# A nanobody against RNA polymerase subunit Rpo11

Target, DNA-directed RNA polymerase subunit Rpo11 from Thermoplasmata: MEIRKIKSTSNQLELEITGEDETLLNPITRVLLRYDDVEYASIIVDHPTSDKRRLYIRMKKGSSRDPITALEEAIKEARGELEDFREQFQKNKTA

Starting nanobody (VHH): DVQLQASGGGSVQAGGSLRLSCVASQNVGRFISMGWYRQVPGSQRERVALILGNFAAYAGSVEGRFTISRDNAKNSIYLQMNNLKPEDSAVYYCRALDEGEYWGQGTQVTVSS

Modelled complex:
């Protein structure tokens, strides 16, 4: 996975991500959209056959967080959700 | 448990340079992000620089003057600080984030005019 900055301002972040697709990036976007201070977040696919994706995040005006902080927290939460799912699945297999 | 050890602070005249180092007790590649924060007495810590994967971001007040880097072989991140100004004087802390949030001990940077 490689990350290239397209845009970074106080309330917007746009990254080009290479080597990942919507399967990994969709949980992060879903978590971001749950935040009260996030106005918009999406994965943009310019070319369906490309391994490049664009992640766009826009914070609401007046947010106390910048989009980089929001992204950090969303990755952390997405990782935690996947780990909880794996643990519950393994417990059910041994029950 | 993650331990972070910051070093490289000191006193320098305005226009000078310093390089801060932060050594982690575990592979720095495991973290979601690592970064440098600074604090002057009576203020909150503020983010100076962050590295997330190979993406680096900087506070506007230091952009073009500071460079964050990572050396996985040495389990370290660095902050190269060039063209230092008196307003850069602060205690600098390194931070790492994964499931937990970890902070190093501060290192004092003092820039005199």
């Amino acid at each position: 996975m490689e990350i290239r900055k397209i845009k970074s301002t106080s309330n917007q972040l746009e990254l080009e991500i290479t080597g990942e697709d919507e399967t990994l990036l969709n949980p992060i976007t879903r978590v971001l959209l749950r935040y009260d201070d996030v106005e918009y977040a999406s994965i943009i696919v310019d070319h369906p056959t490309s391994d490049k994706r664009r992640l766009y995040i826009r914070m609401k005006k007046g947010s106390s967080r910048d989009p980089i902080t929001a992204l950090e927290e969303a990755i952390k939460e997405a990782r935690g959700e996947l780990e909880d799912f794996r643990e519950q699945f393994q417990k059910n297999k041994t029950a | 448990d993650v331990q972070l050890q910051a070093s490289g602070g000191g006193s320098v005249q305005a226009g000078g340079s310093l390089r801060l180092s932060c050594v982690a007790s575990q592979n720095v590649g495991r973290f979601i992000s690592m970064g440098w924060y600074r604090q002057v007495p009576g203020s909150q810590r503020e983010r100076v620089a962050l590295i997330l994967g190979n993406f680096a971001a900087y506070a506007g007040s230091v952009e073009g003057r500071f460079t964050i880097s990572r050396d996985n072989a040495k389990n370290s991140i660095y902050l190269q600080m060039n063209n230092l100004k008196p307003e850069d004087s602060a205690v600098y802390y390194c931070r790492a984030l994964d499931e937990g949030e970890y902070w190093g001990q501060g290192t004092q940077v003092t820039v005199s005019s």

Residues are numbered sequentially along each chain, not by an antibody scheme. All structures and binding outcomes here come from computation, not measurement.

The target site combines strand residues, including I3, K5, L13 and L15, with a helical face running from I68 to R79. The starting binder rests F55 (CDR2) on the strands and I32 (CDR1) on the helix. Its R95 (CDR3) forms a salt bridge with target E72, and framework R47 forms another with target D66.

Each mutant is built on, and compared with, the template: the best design so far.

## R95Y/L97I/E99A

Q: Is R95Y/L97I/E99A a gain or a loss for binding?

A: A predicted loss, so the template stays. In CDR3, Y95 replaces a salt bridge to target E72 with a hydrogen bond and packing. I97 reaches target K76, A99 meets R79 and E83, and new salt bridges form elsewhere. Losing arginine's charge may outweigh these additions, but no mutation is isolated.

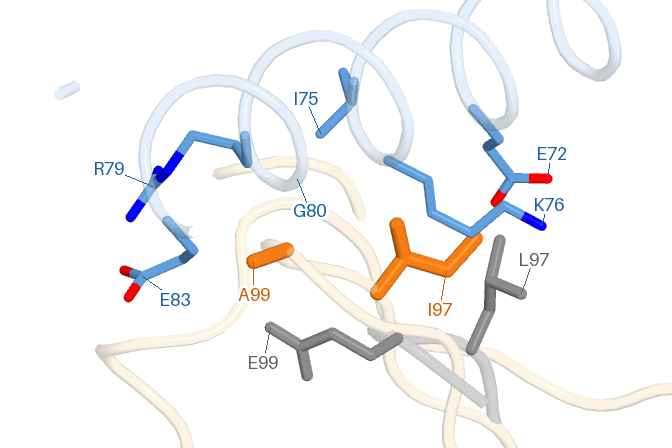
L97I and E99A near target E72, K76, R79 and E83, with old side chains gray, new ones orange and target residues blue. Here and below, any dashes link polar atoms that lie close in one sampled model; the text follows the consensus of the predictions, so the two can differ.

## F55W

Q: How does F55W compare with the template?

A: It is predicted to outperform it and becomes the template. Both rings lie against target I3, K5, L13, L15 and I68. Tryptophan's broader surface probably covers this largely hydrophobic patch more fully.

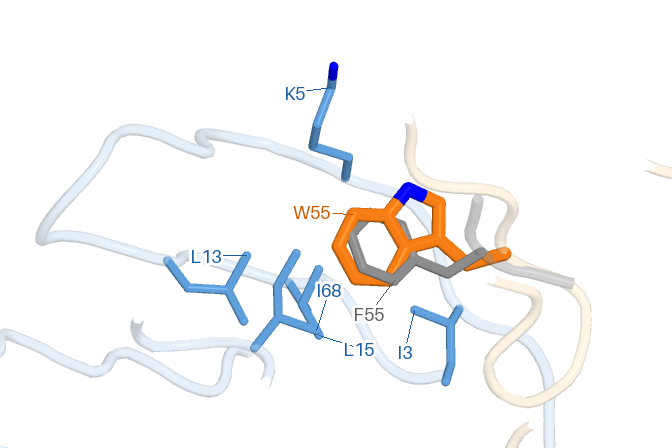
F55W beside target I3, K5, L13, L15 and I68.

## R30S/W55L

Q: What is the binding outcome of R30S/W55L?

A: A large predicted reduction. L55 loses target L13 and I68, while S30 in CDR1 gives up only a glancing contact with target R79. The smaller side chain at 55 is the likelier cause, though both changed together.

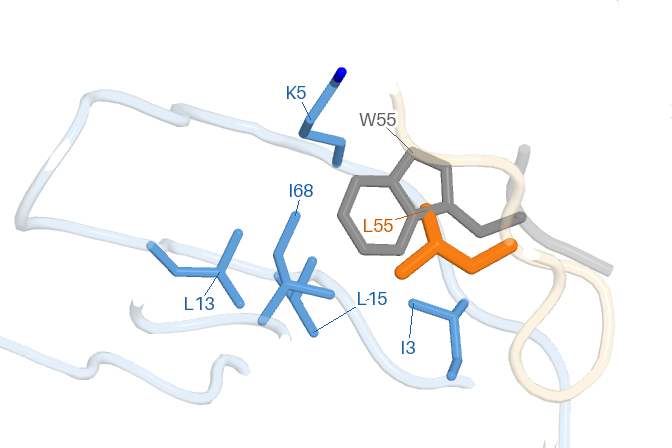
W55L beside target I3, K5, L13, L15 and I68.

## F31L/M34I

Q: Is F31L/M34I predicted to be the better binder?

A: Yes, and both mutations enter the template. Neither CDR1 position steadily touches the target, before or after. The salt bridge to target R79 passes from binder E99 to D98. An indirect effect on loop shape is possible, but the contacts do not explain the gain.

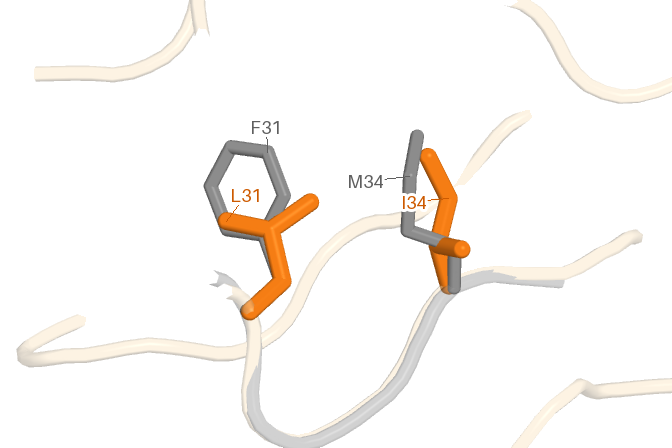
F31L and M34I, with no target residue close enough to draw.

## I32K

Q: Is I32K likely to strengthen binding?

A: No, it is predicted to weaken it greatly, and no reliable pose emerges. Binder I32 nestles against target I75, K76 and R79. Lysine probably suits this spot poorly, replacing a branched hydrophobic group with a positive charge beside positive neighbours.

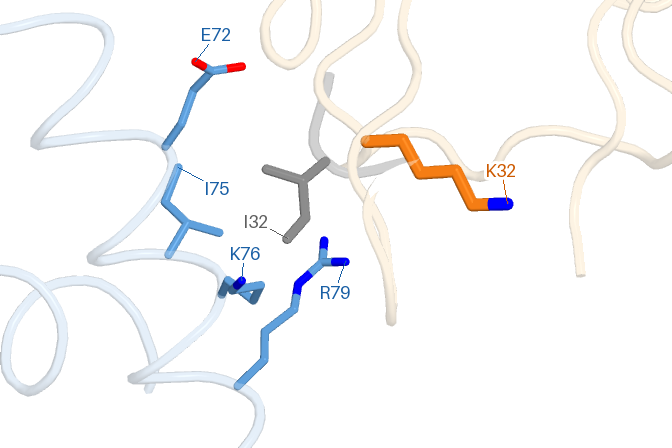
I32K laid onto the earlier pose, near target I75, K76 and R79.

## R30K/L52P/N54S

Q: How does R30K/L52P/N54S fare against the target?

A: Far worse in the prediction, with no dependable binding arrangement. In the template, L52 touches target L71, and N54 touches E2 and hydrogen-bonds to the I3 backbone. Proline could distort CDR2, and serine may be too short for that bond. Their effects cannot be separated from each other or from R30K.

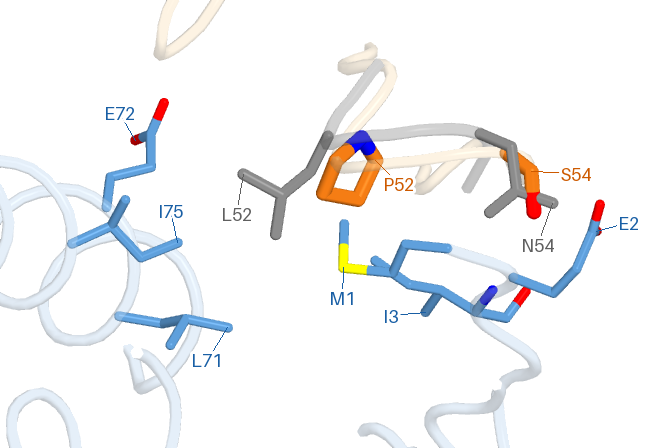
L52P and N54S laid onto the earlier pose, near target E2, I3 and L71.

## W55L/E99S

Q: Does W55L/E99S look like a gain or a loss?

A: A large predicted loss. L55 keeps only target I3 from tryptophan's patch, and S99 drops a faint contact with target K76. W55L has now done badly with different partners, suggesting that leucine is too small here.

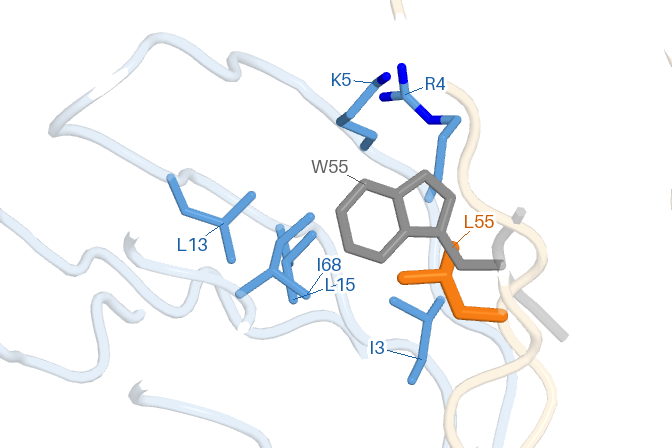
W55L near target I3, K5, L13, L15 and I68.

## G53S

Q: How does G53S measure up to the template?

A: It probably matches it in binding, so the template stays. Glycine in CDR2 only grazes target I3, whereas serine packs against it and hydrogen-bonds to the M1 backbone. An exposed hydrogen bond may merely replace one with water.

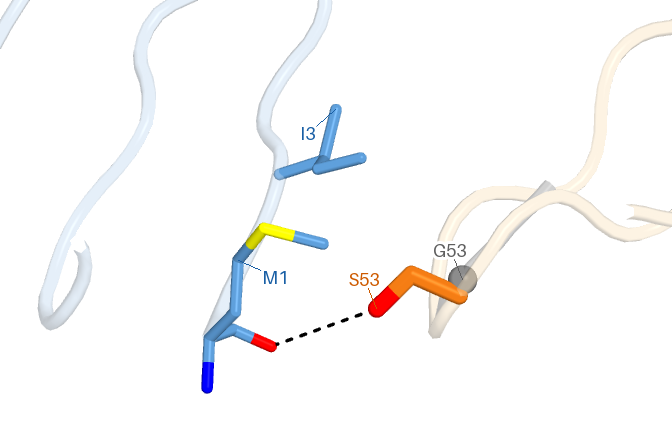
G53S beside target M1 and I3.

## G53S/A57I/E99K

Q: What does G53S/A57I/E99K do to binding?

A: It brings a predicted improvement, and all three mutations are carried forward. S53 again meets target M1 and I3. I57 in CDR2 turns alanine's slight touch on target I68 into hydrophobic packing. K99, like the glutamate before it, only brushes target K76, and binder D98 loses its bridge to R79.

Since G53S alone was neutral, the gain probably needs at least one of the others. I57 offers the clearest explanation but is not isolated.

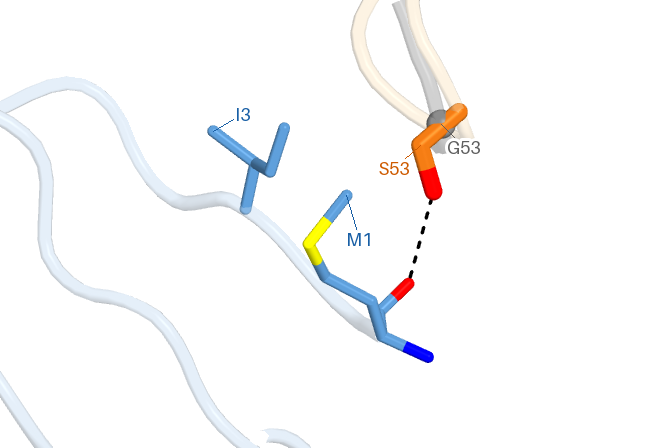
G53S beside target M1 and I3.

## I32S

Q: Is I32S predicted to bind better?

A: No, far worse. Serine keeps target K76 but loses I75 and R79. The pose shifts, and binder S53 leaves target M1 and I3. Together with I32K, this suggests that position 32 needs hydrophobic bulk against the helix.

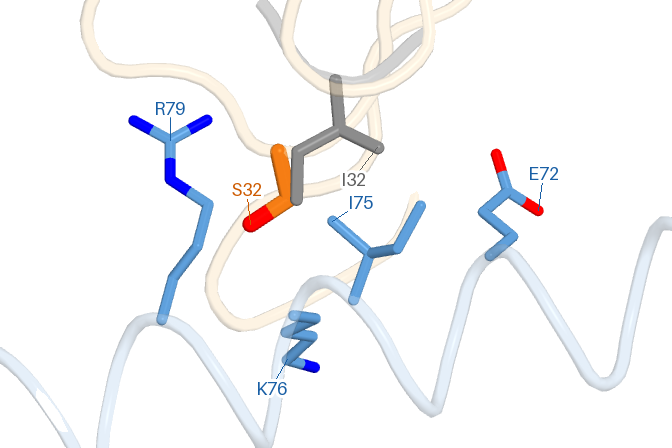
I32S near target I75, K76 and R79.

## V28I

Q: Is V28I likely to tighten binding?

A: No, it is predicted to be neutral, and the template stays. Neither side chain at this CDR1 position has a lasting target contact, so the extra carbon presumably has nothing to engage.

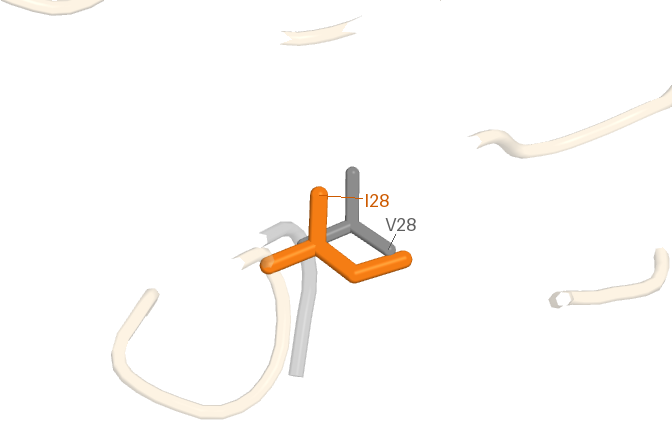
V28I, with no target residue close enough to draw.

## R30S/G100Y

Q: How does R30S/G100Y fare beside the template?

A: About equally in the prediction, so it is not adopted. Position 30 skims target R79 with either side chain. Y100 in CDR3 loses glycine's marginal contact with target K76, and its ring finds no steady partner.

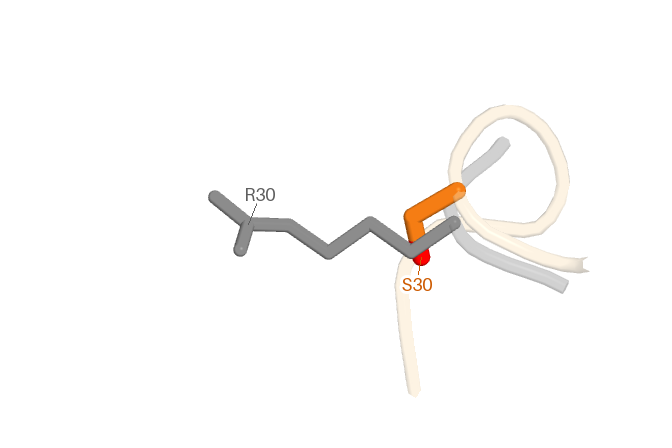
R30S, with no target residue close enough to draw.

## I57W/L97H

Q: Is I57W/L97H a gain or a loss?

A: A large predicted loss. W57 still touches target I68, but binder W55 no longer does, suggesting crowding. H97 keeps target E72 and trades leucine's packing on K76 for a hydrogen bond to E73. Binder S53 also loses its bond to target M1. Either mutation could be responsible.

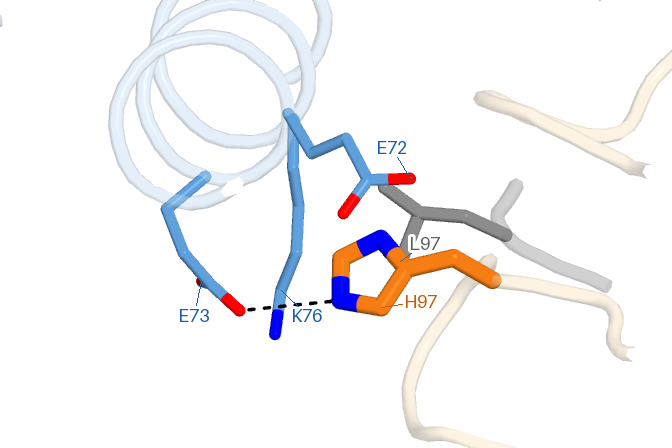
L97H beside target E72, E73 and K76.

## S33F/S53T/N54E

Q: How does S33F/S53T/N54E compare with the template?

A: It is predicted to underperform badly, and its placement on the target is uncertain. The original residues hydrogen-bond to the target: S33 to E72, S53 to the M1 backbone and N54 to the I3 backbone. Phenylalanine cannot make such a bond, threonine adds bulk, and glutamate may repel target E2. Any of these could contribute.

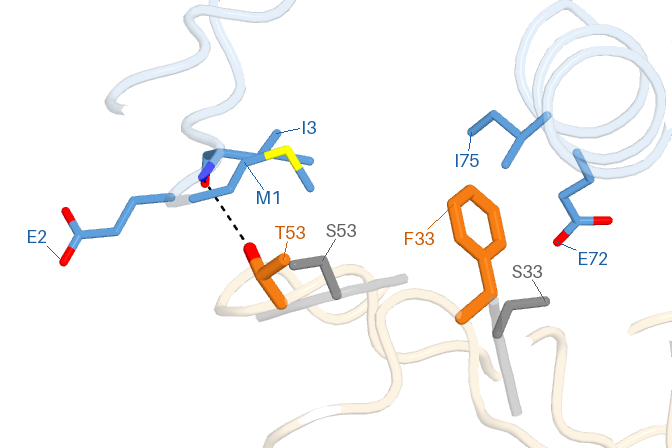
S53T and S33F near target M1, I3 and E72.

## R30S

Q: What is the binding outcome of R30S alone?

A: No meaningful predicted shift, so the template keeps arginine. Both side chains make only marginal contact with target R79. This supports W55L as the cause of the earlier R30S/W55L loss, although that mutant had a different template.

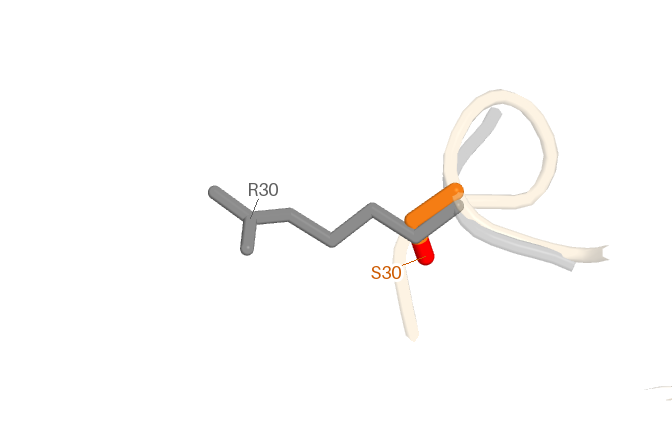
R30S, with no target residue within drawing range.

## G29S

Q: Is G29S predicted to be the better binder?

A: No, it is comparable, and the template stays. This CDR1 position makes no persistent contact either way, and the loop appears to tolerate a small side chain.

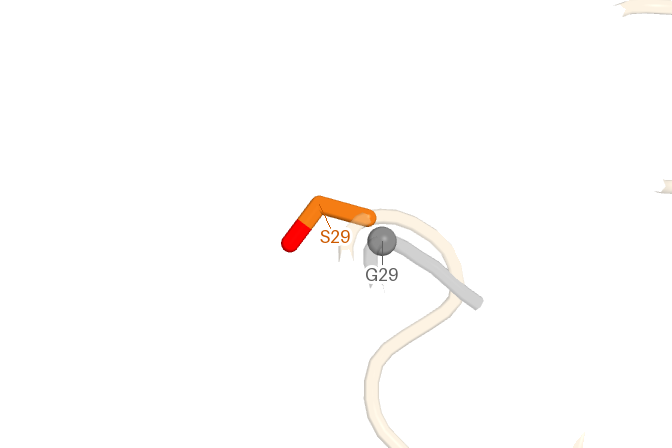
G29S, with no target residue close enough to draw.

## L52W

Q: Is L52W likely to strengthen binding?

A: No, it is predicted to weaken it sharply. Binder L52 now rests on target I3, while tryptophan also reaches I68, L71, E72 and I75. The ring may be too large for the space between strand and helix: touching more of the target need not mean fitting it better.

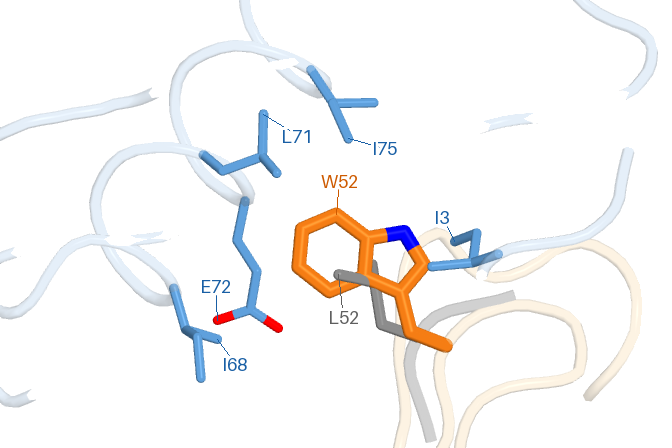
L52W among target I3, I68, L71, E72 and I75.

## D98Y

Q: How does D98Y fare against the target?

A: Worse in the prediction. Aspartate in CDR3 only brushes target K76, and tyrosine brushes K76 and R79. A negative charge may help near these basic residues, but such faint contacts leave the cause unclear.

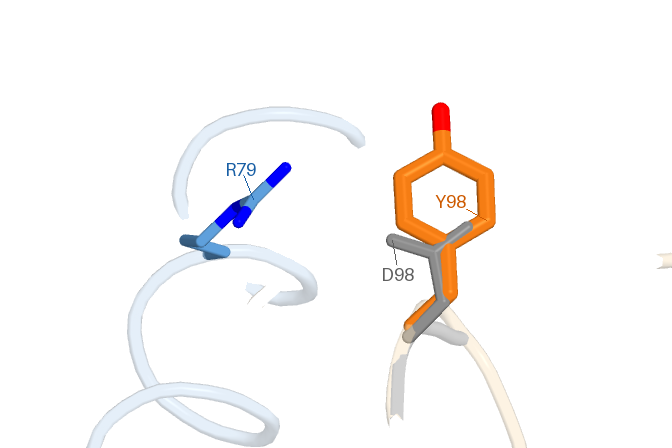
D98Y near target R79.

## S53I/N54R/K99Y

Q: Is S53I/N54R/K99Y a gain or a loss?

A: A large predicted loss, with a shifted pose. I53 moves to target I75, R54 touches M1 and forms a salt bridge with E20, and Y99 grazes K76 and E83. CDR2's hydrogen bonds to the target backbone disappear, and binder W55 leaves target K5, L13 and L15. The new contacts apparently cannot replace those lost, though no single mutation can be blamed.

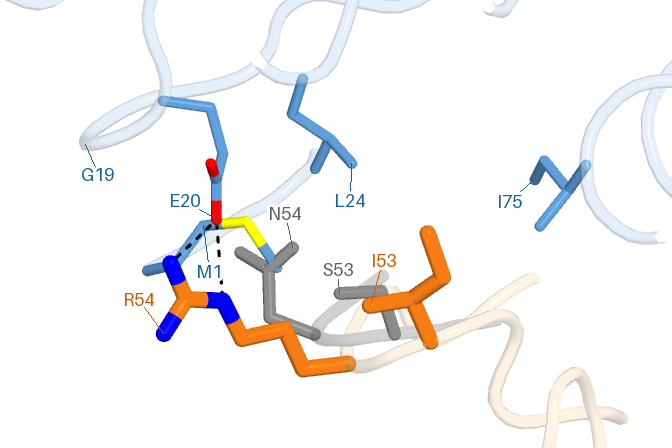
N54R and S53I near target M1, E20 and I75, with the old binder laid onto the new pose.

## The resulting design

The best design carries F31L/M34I/G53S/F55W/A57I/E99K. It is predicted to bind far better than the starting nanobody, with a confidently modelled interface.

Final sequence: DVQLQASGGGSVQAGGSLRLSCVASQNVGRLISIGWYRQVPGSQRERVALILSNWAIYAGSVEGRFTISRDNAKNSIYLQMNNLKPEDSAVYYCRALDKGEYWGQGTQVTVSS

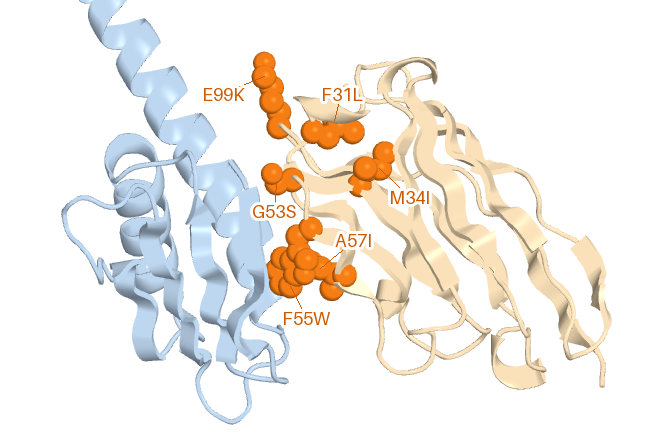
The final complex, target pale blue and binder pale orange, with side chains that differ from the start as orange spheres.

## What this target wants

The predictions favor a large aromatic at binder position 55, covering target I3, K5, L13, L15 and I68, with tryptophan the best tried. They also favor hydrophobic isoleucine at 32, against target I75, K76 and R79. Moderate aliphatic side chains appear to suit the supporting positions: L52 on target I3, I57 on I68, and L97 on E72 and K76.

Polar contacts surround this core. Binder R95 and S33 engage target E72, R47 engages D66 and T69, and S53 and N54 bond to the backbone of M1 and I3. These look worth keeping, although R47 was never varied, the others were replaced only in combinations, and adding S53 alone was neutral.

The predictions argue against leucine at 55, lysine or serine at 32, tryptophan at 52 and tyrosine at 98. The changes tried at 28 to 30 and at 100 offer no gain, whereas L31 and I34 together help without steady target contact. Overall, the models favor side chains that fit the existing pose over those that simply add contacts.